Side-chain replacements in a minibinder against glutamate 5-kinase

The target is glutamate 5-kinase, represented by this sequence: MKQEITQEIKQAFDGDLKDVVKDFTGRRVILSDDDWAVNDTQVLSTINYSGRGVFTGFHAYEIDNKTIMQQDTKLICLQSELTDTPQMNDSINQMKVMNISQDPAGICYFIQLRGTNGD

The starting minibinder has this sequence: DFRAILNEKRTLAEVREIERRAMRRIREIAERFKDNGEGARLIAELIDEVQQNFNQMIAHAEAQ

Backbone model:
Amino acid sequence: MKQEITQEIKQAFDGDLKDVVKDFTGRRVILSDDDWAVNDTQVLSTINYSGRGVFTGFHAYEIDNKTIMQQDTKLICLQSELTDTPQMNDSINQMKVMNISQDPAGICYFIQLRGTNGD
Amino acid sequence: DFRAILNEKRTLAEVREIERRAMRRIREIAERFKDNGEGARLIAELIDEVQQNFNQMIAHAEAQ
Repeated sequence: MKQEITQEIKQAFDGDLKDVVKDFTGRRVILSDDDWAVNDTQVLSTINYSGRGVFTGFHAYEIDNKTIMQQDTKLICLQSELTDTPQMNDSINQMKVMNISQDPAGICYFIQLRGTNGD
Repeated sequence: DFRAILNEKRTLAEVREIERRAMRRIREIAERFKDNGEGARLIAELIDEVQQNFNQMIAHAEAQ
């Protein structure tokens, strides 16, 4: 059942939905806080991942101007196509991950993204 | 900006055709899985989100 729905969505992403589905990259920076005598924060490592999905806005009834802002983007992607698991504060296409949820069957992620120049 | 998905290279008629194909496909999937509660719920949400994406793209195209 889960695999059947996933396959149908993948086939739709390849075909009839291809014009609304976009490839994306995610990036997570891991910082060292164990910095020697100089007490500097340094990039310890970078994790990169990829996927594809639908980028859209939030519905007016979802926007509360506190947690979800009008400029926020909703990303809907297949879990099976991701090369790593998205986490809070990751960067996806230069937007910060503000929230991650999923459907009850664990087929998709719904990711709230916010532009990097916002507070 | 996700509205740039449609960018200035497409006409309103082209956006409408893309919408028709995409929504037909999603509704076909919804019909296949209508008796699976979790699957039906997921597909209903996908329908809403893809439709919202098209509504925004169409509004962008009309403003051009």

All structures and binding outcomes described here are computed predictions, and none has been measured experimentally.

The first step, R32H in the binder's second helix, is predicted to be damaging relative to the starting design, which remains the reference. R32 forms a salt bridge with target E8, whereas the histidine variant cannot be placed reliably on the target. Histidine, shorter and mostly uncharged, is probably unable to maintain that pairing.

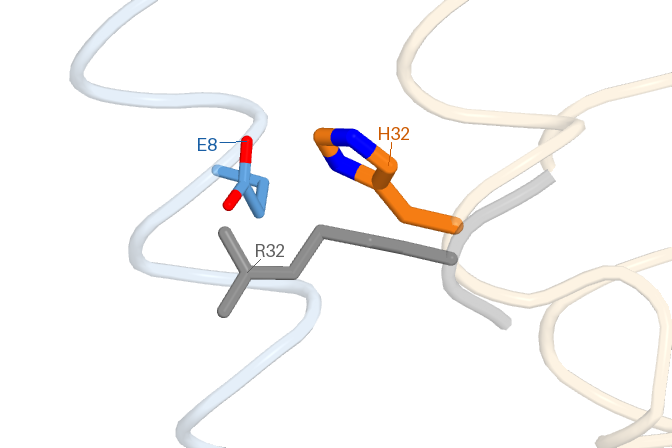
R32H beside target E8, with the old side chain in gray, the new one in orange and target residues in blue. Here and below, any dashes link polar atoms that lie close in one sampled model; only those that persist from model to model count as bonds in the text.

N36I, in the loop after the binder's second helix, is predicted to destabilize the complex. Asparagine rests against target M1; with isoleucine, the binding arrangement becomes uncertain, leaving no contacts to explain the result.

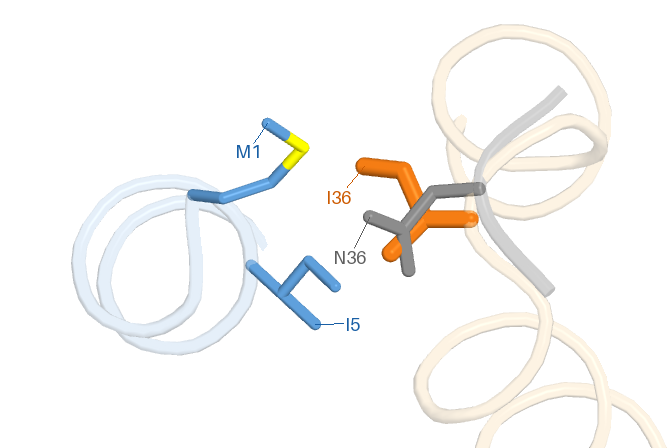
N36I with target M1 and I5.

In the third helix, E49D is predicted to be advantageous, and it becomes the reference. Both side chains lie against target K74 and I76 and form a salt bridge with K74. The glutamate also approaches target E62, so the shorter aspartate may ease repulsion while preserving the useful charge pair. In addition, D49 makes a backbone hydrogen bond to target T56, and binder E8 gains a salt bridge with target K22.

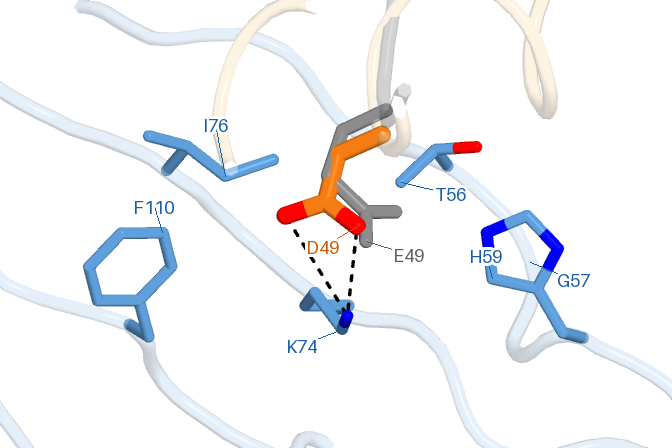
E49D among target T56, H59, K74 and I76.

F2V, in the first helix, is predicted to be tolerated, but offers no gain and is not retained. The phenylalanine covers target F55, T56, G57 and T73, while valine only grazes F55. Binder I5 and E8 also lose their contacts with target K22, suggesting that this part of the interface contributes little.

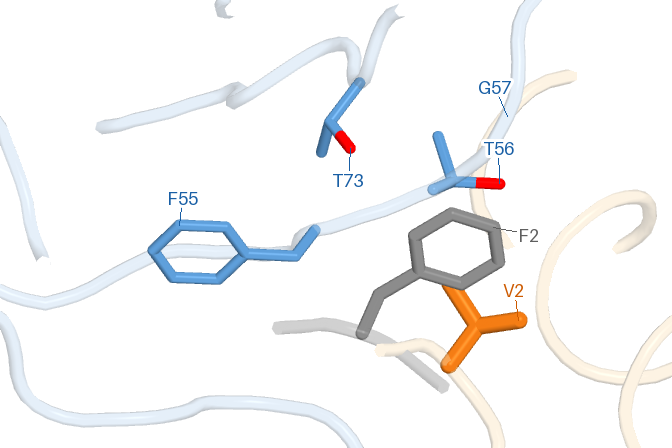
F2V with target F55, T56, G57 and T73.

With A22N in its second helix, the design is predicted to bind much more weakly. Alanine sits against target L17, and the asparagine variant yields no dependable model of the complex. A larger, polar group probably fits poorly against this leucine.

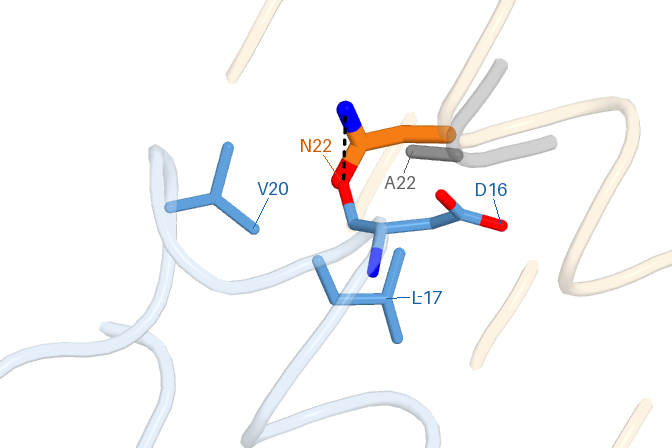
A22N near target D16, L17 and V20.

The third-helix replacement N53D is predicted to be damaging. Aspartate keeps the contacts with target T56 but loses the hydrogen bond to the backbone of target F55, plausibly because it lacks asparagine's amide donor. Its charge may also be costly to bury, and binder I5 and E8 part from target K22.

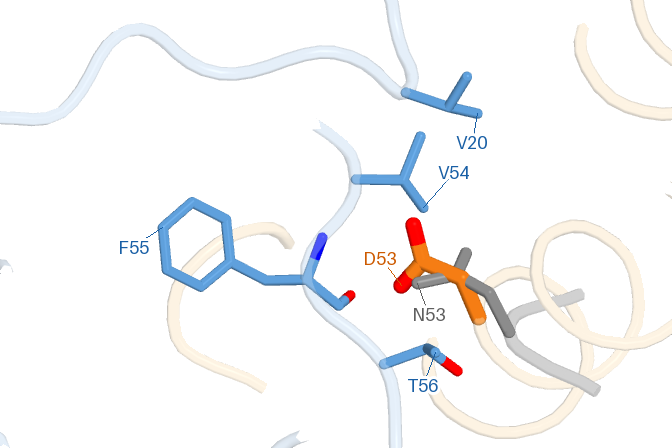
N53D with target V20, V54, F55 and T56.

Back in the loop, N36L is predicted to destabilize the complex. Leucine still touches target M1, and binder D49 gains packing against target T56, but binder I43 loses contact with target I9. Since both hydrophobic replacements fare worse, asparagine may support a loop shape that positions the neighboring helices.

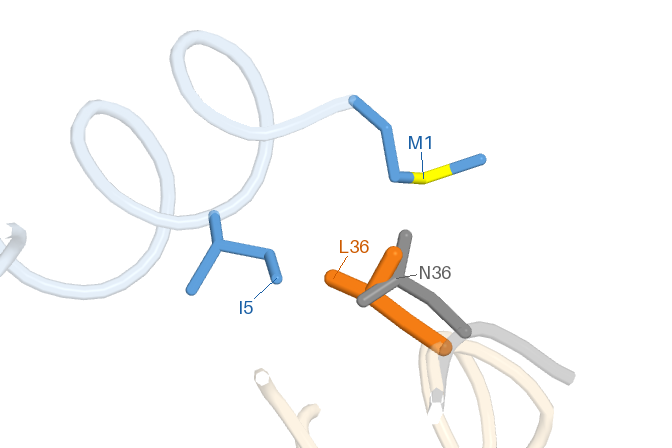
N36L with target M1 and I5.

R3D, in the first helix, is predicted to be neutral, and the reference stands. Neither side chain contacts the target consistently, which may explain why reversing the charge matters so little. Elsewhere, binder D48 gains a backbone hydrogen bond to target H59, while binder E8 loses its salt bridge with target K22.

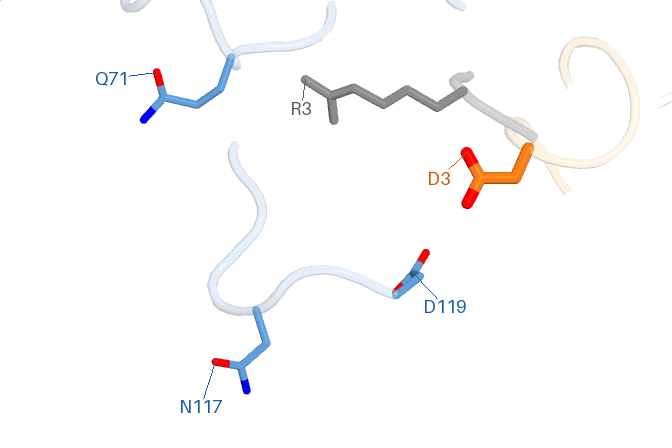
R3D with target Q71, N117 and D119.

Strong destabilization is predicted for A22P. Proline retains alanine's contact with target L17 and adds one with target D16, and binder D48 again bonds to target H59. However, binder R10 and I18 both separate from target D19, and binder E8 from target K22. Lacking a backbone amide hydrogen, proline probably distorts the second helix and shifts the preceding segment.

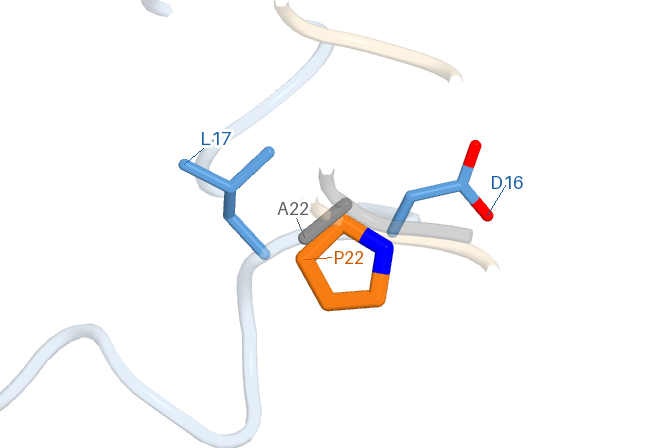
A22P beside target D16 and L17.

The conservative step R25K, also in the second helix, is predicted to weaken binding. Lysine lies against target A12, D16 and L17 as arginine does, but loses the salt bridge with target E8. Positive charge alone therefore seems insufficient without arginine's reach and broad guanidinium group.

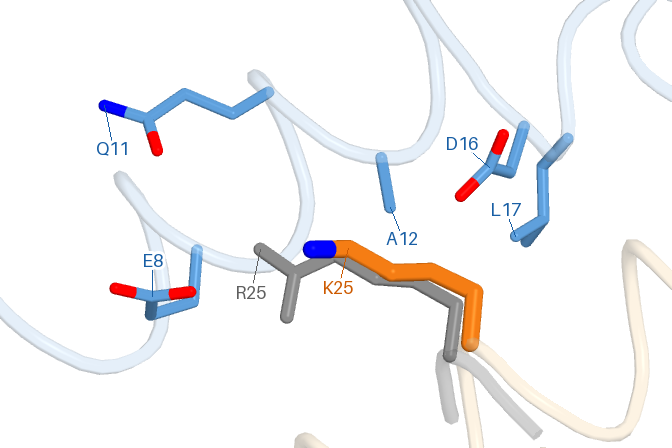
R25K among target E8, A12, D16 and L17.

One helical turn further along, I29W is predicted to be severely damaging. Isoleucine rests against target E8, whereas the tryptophan variant has no trustworthy placement. The bulky indole may not fit between the binder and target helices.

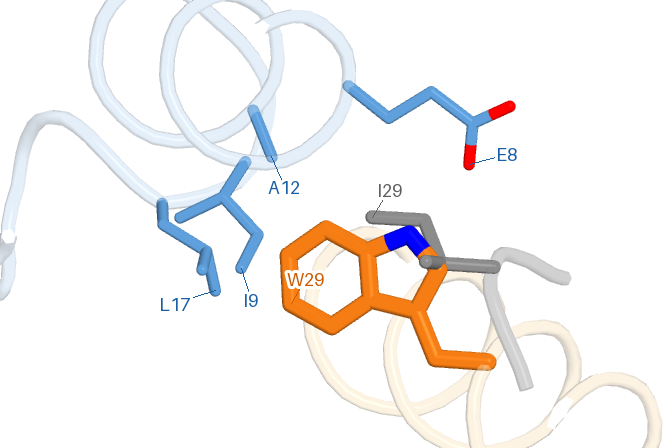
I29W with target E8, I9, A12 and L17.

A22D is predicted to destabilize the complex greatly. Alanine's fit against target L17 gives way to an uncertain binding arrangement. Repulsion from target D16 could contribute, but the large losses with uncharged asparagine and proline suggest a broader need for a small, helix-compatible residue.

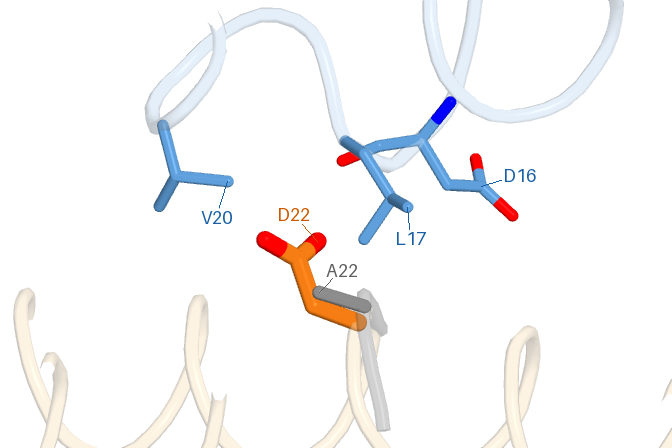
A22D near target D16, L17 and V20.

F2N is predicted to be tolerated, leaving the reference unchanged. Asparagine keeps none of the ring's packing around target F55, and binder Q52 loses its hydrogen bond to the backbone of target F58. Together with F2V, this suggests that a residue can touch a broad surface without being essential.

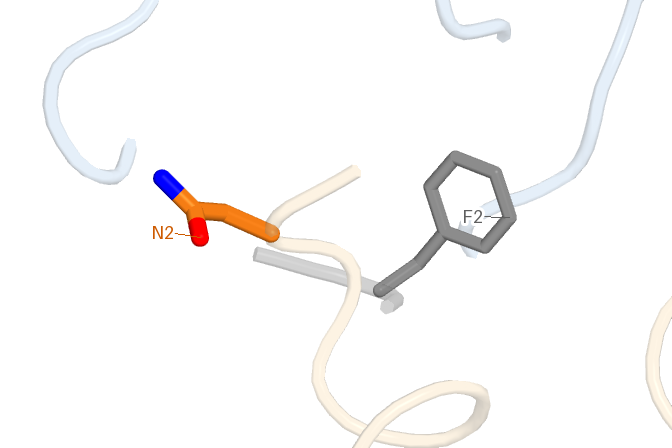
F2N, with the old binder laid onto the new pose and no target residue close enough to draw.

The R25N variant is predicted to bind more weakly. Asparagine touches only target D16, giving up arginine's salt bridge with target E8 and its packing against A12 and L17. It appears too short to span this surface.

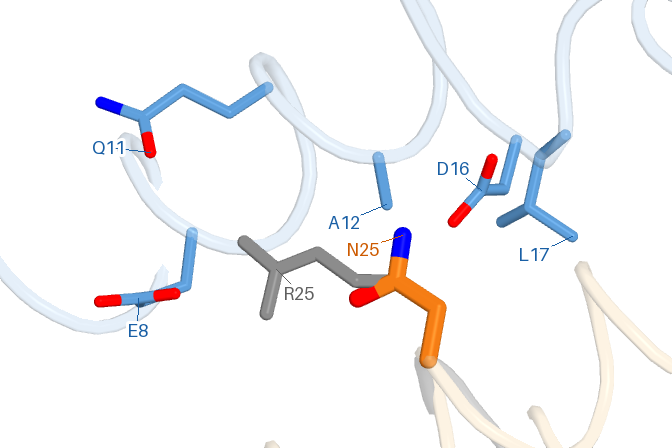
R25N among target E8, A12, D16 and L17.

At the same position, R25Y is predicted to be highly damaging, and no reliable bound structure emerges. Tyrosine cannot supply arginine's charge to target E8, and its rigid ring may also crowd a site that accommodates a flexible chain.

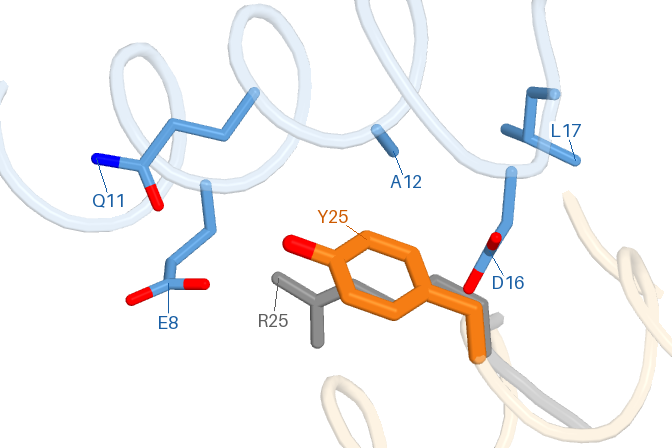
R25Y with target E8, A12, D16 and L17.

N53L is predicted to stabilize the complex substantially, and it is carried forward. Leucine gives up the hydrogen bond to the backbone of target F55, keeps the contacts with target T56 and reaches target V20. Binder M57 now meets V20 too, Q52 packs against target G57, and D48 gains a backbone hydrogen bond to target H59, although binder R10 loses its salt bridge with target D19. Aspartate also lost the F55 bond and fared worse, so the likely advantage is a larger hydrophobic cluster around V20.

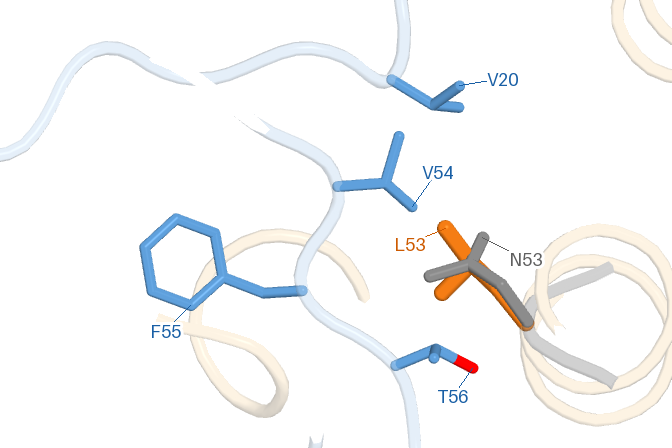
N53L with target V20, V54, F55 and T56.

The best design of the series, E49D+N53L, is predicted to bind much more tightly than the start and has this sequence: DFRAILNEKRTLAEVREIERRAMRRIREIAERFKDNGEGARLIAELIDDVQQLFNQMIAHAEAQ

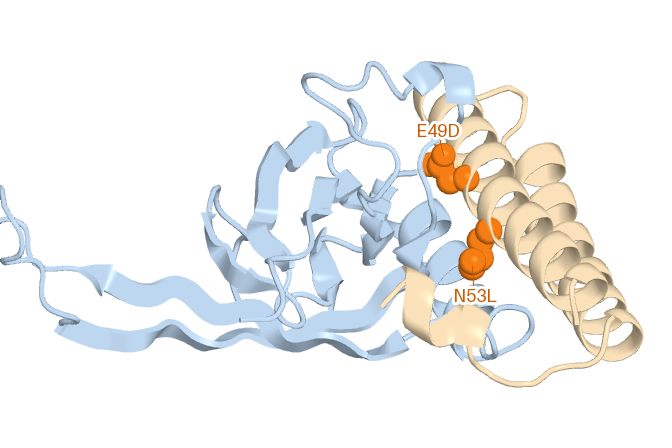
The whole final complex, with the target in pale blue, the binder in pale orange and the side chains of E49D+N53L as orange spheres.

The predictions favor a binder that engages this target through its second and third helices. On the second, they favor a small alanine at position 22 against target L17, arginines at 25 and 32 to pair with target E8, and a moderately sized aliphatic residue at 29. On the third, they favor a short acidic side chain at 49 beside target K74, and a hydrophobic leucine at 53 that joins binder F54 and M57 around target V20. Asparagine is preferred at loop position 36, while binder positions 2 and 3 accept the replacements tried. The changes to avoid are larger or helix-breaking residues at 22, loss of either arginine, a bulky ring at 29, branched hydrophobic residues at 36 and a negative charge at 53.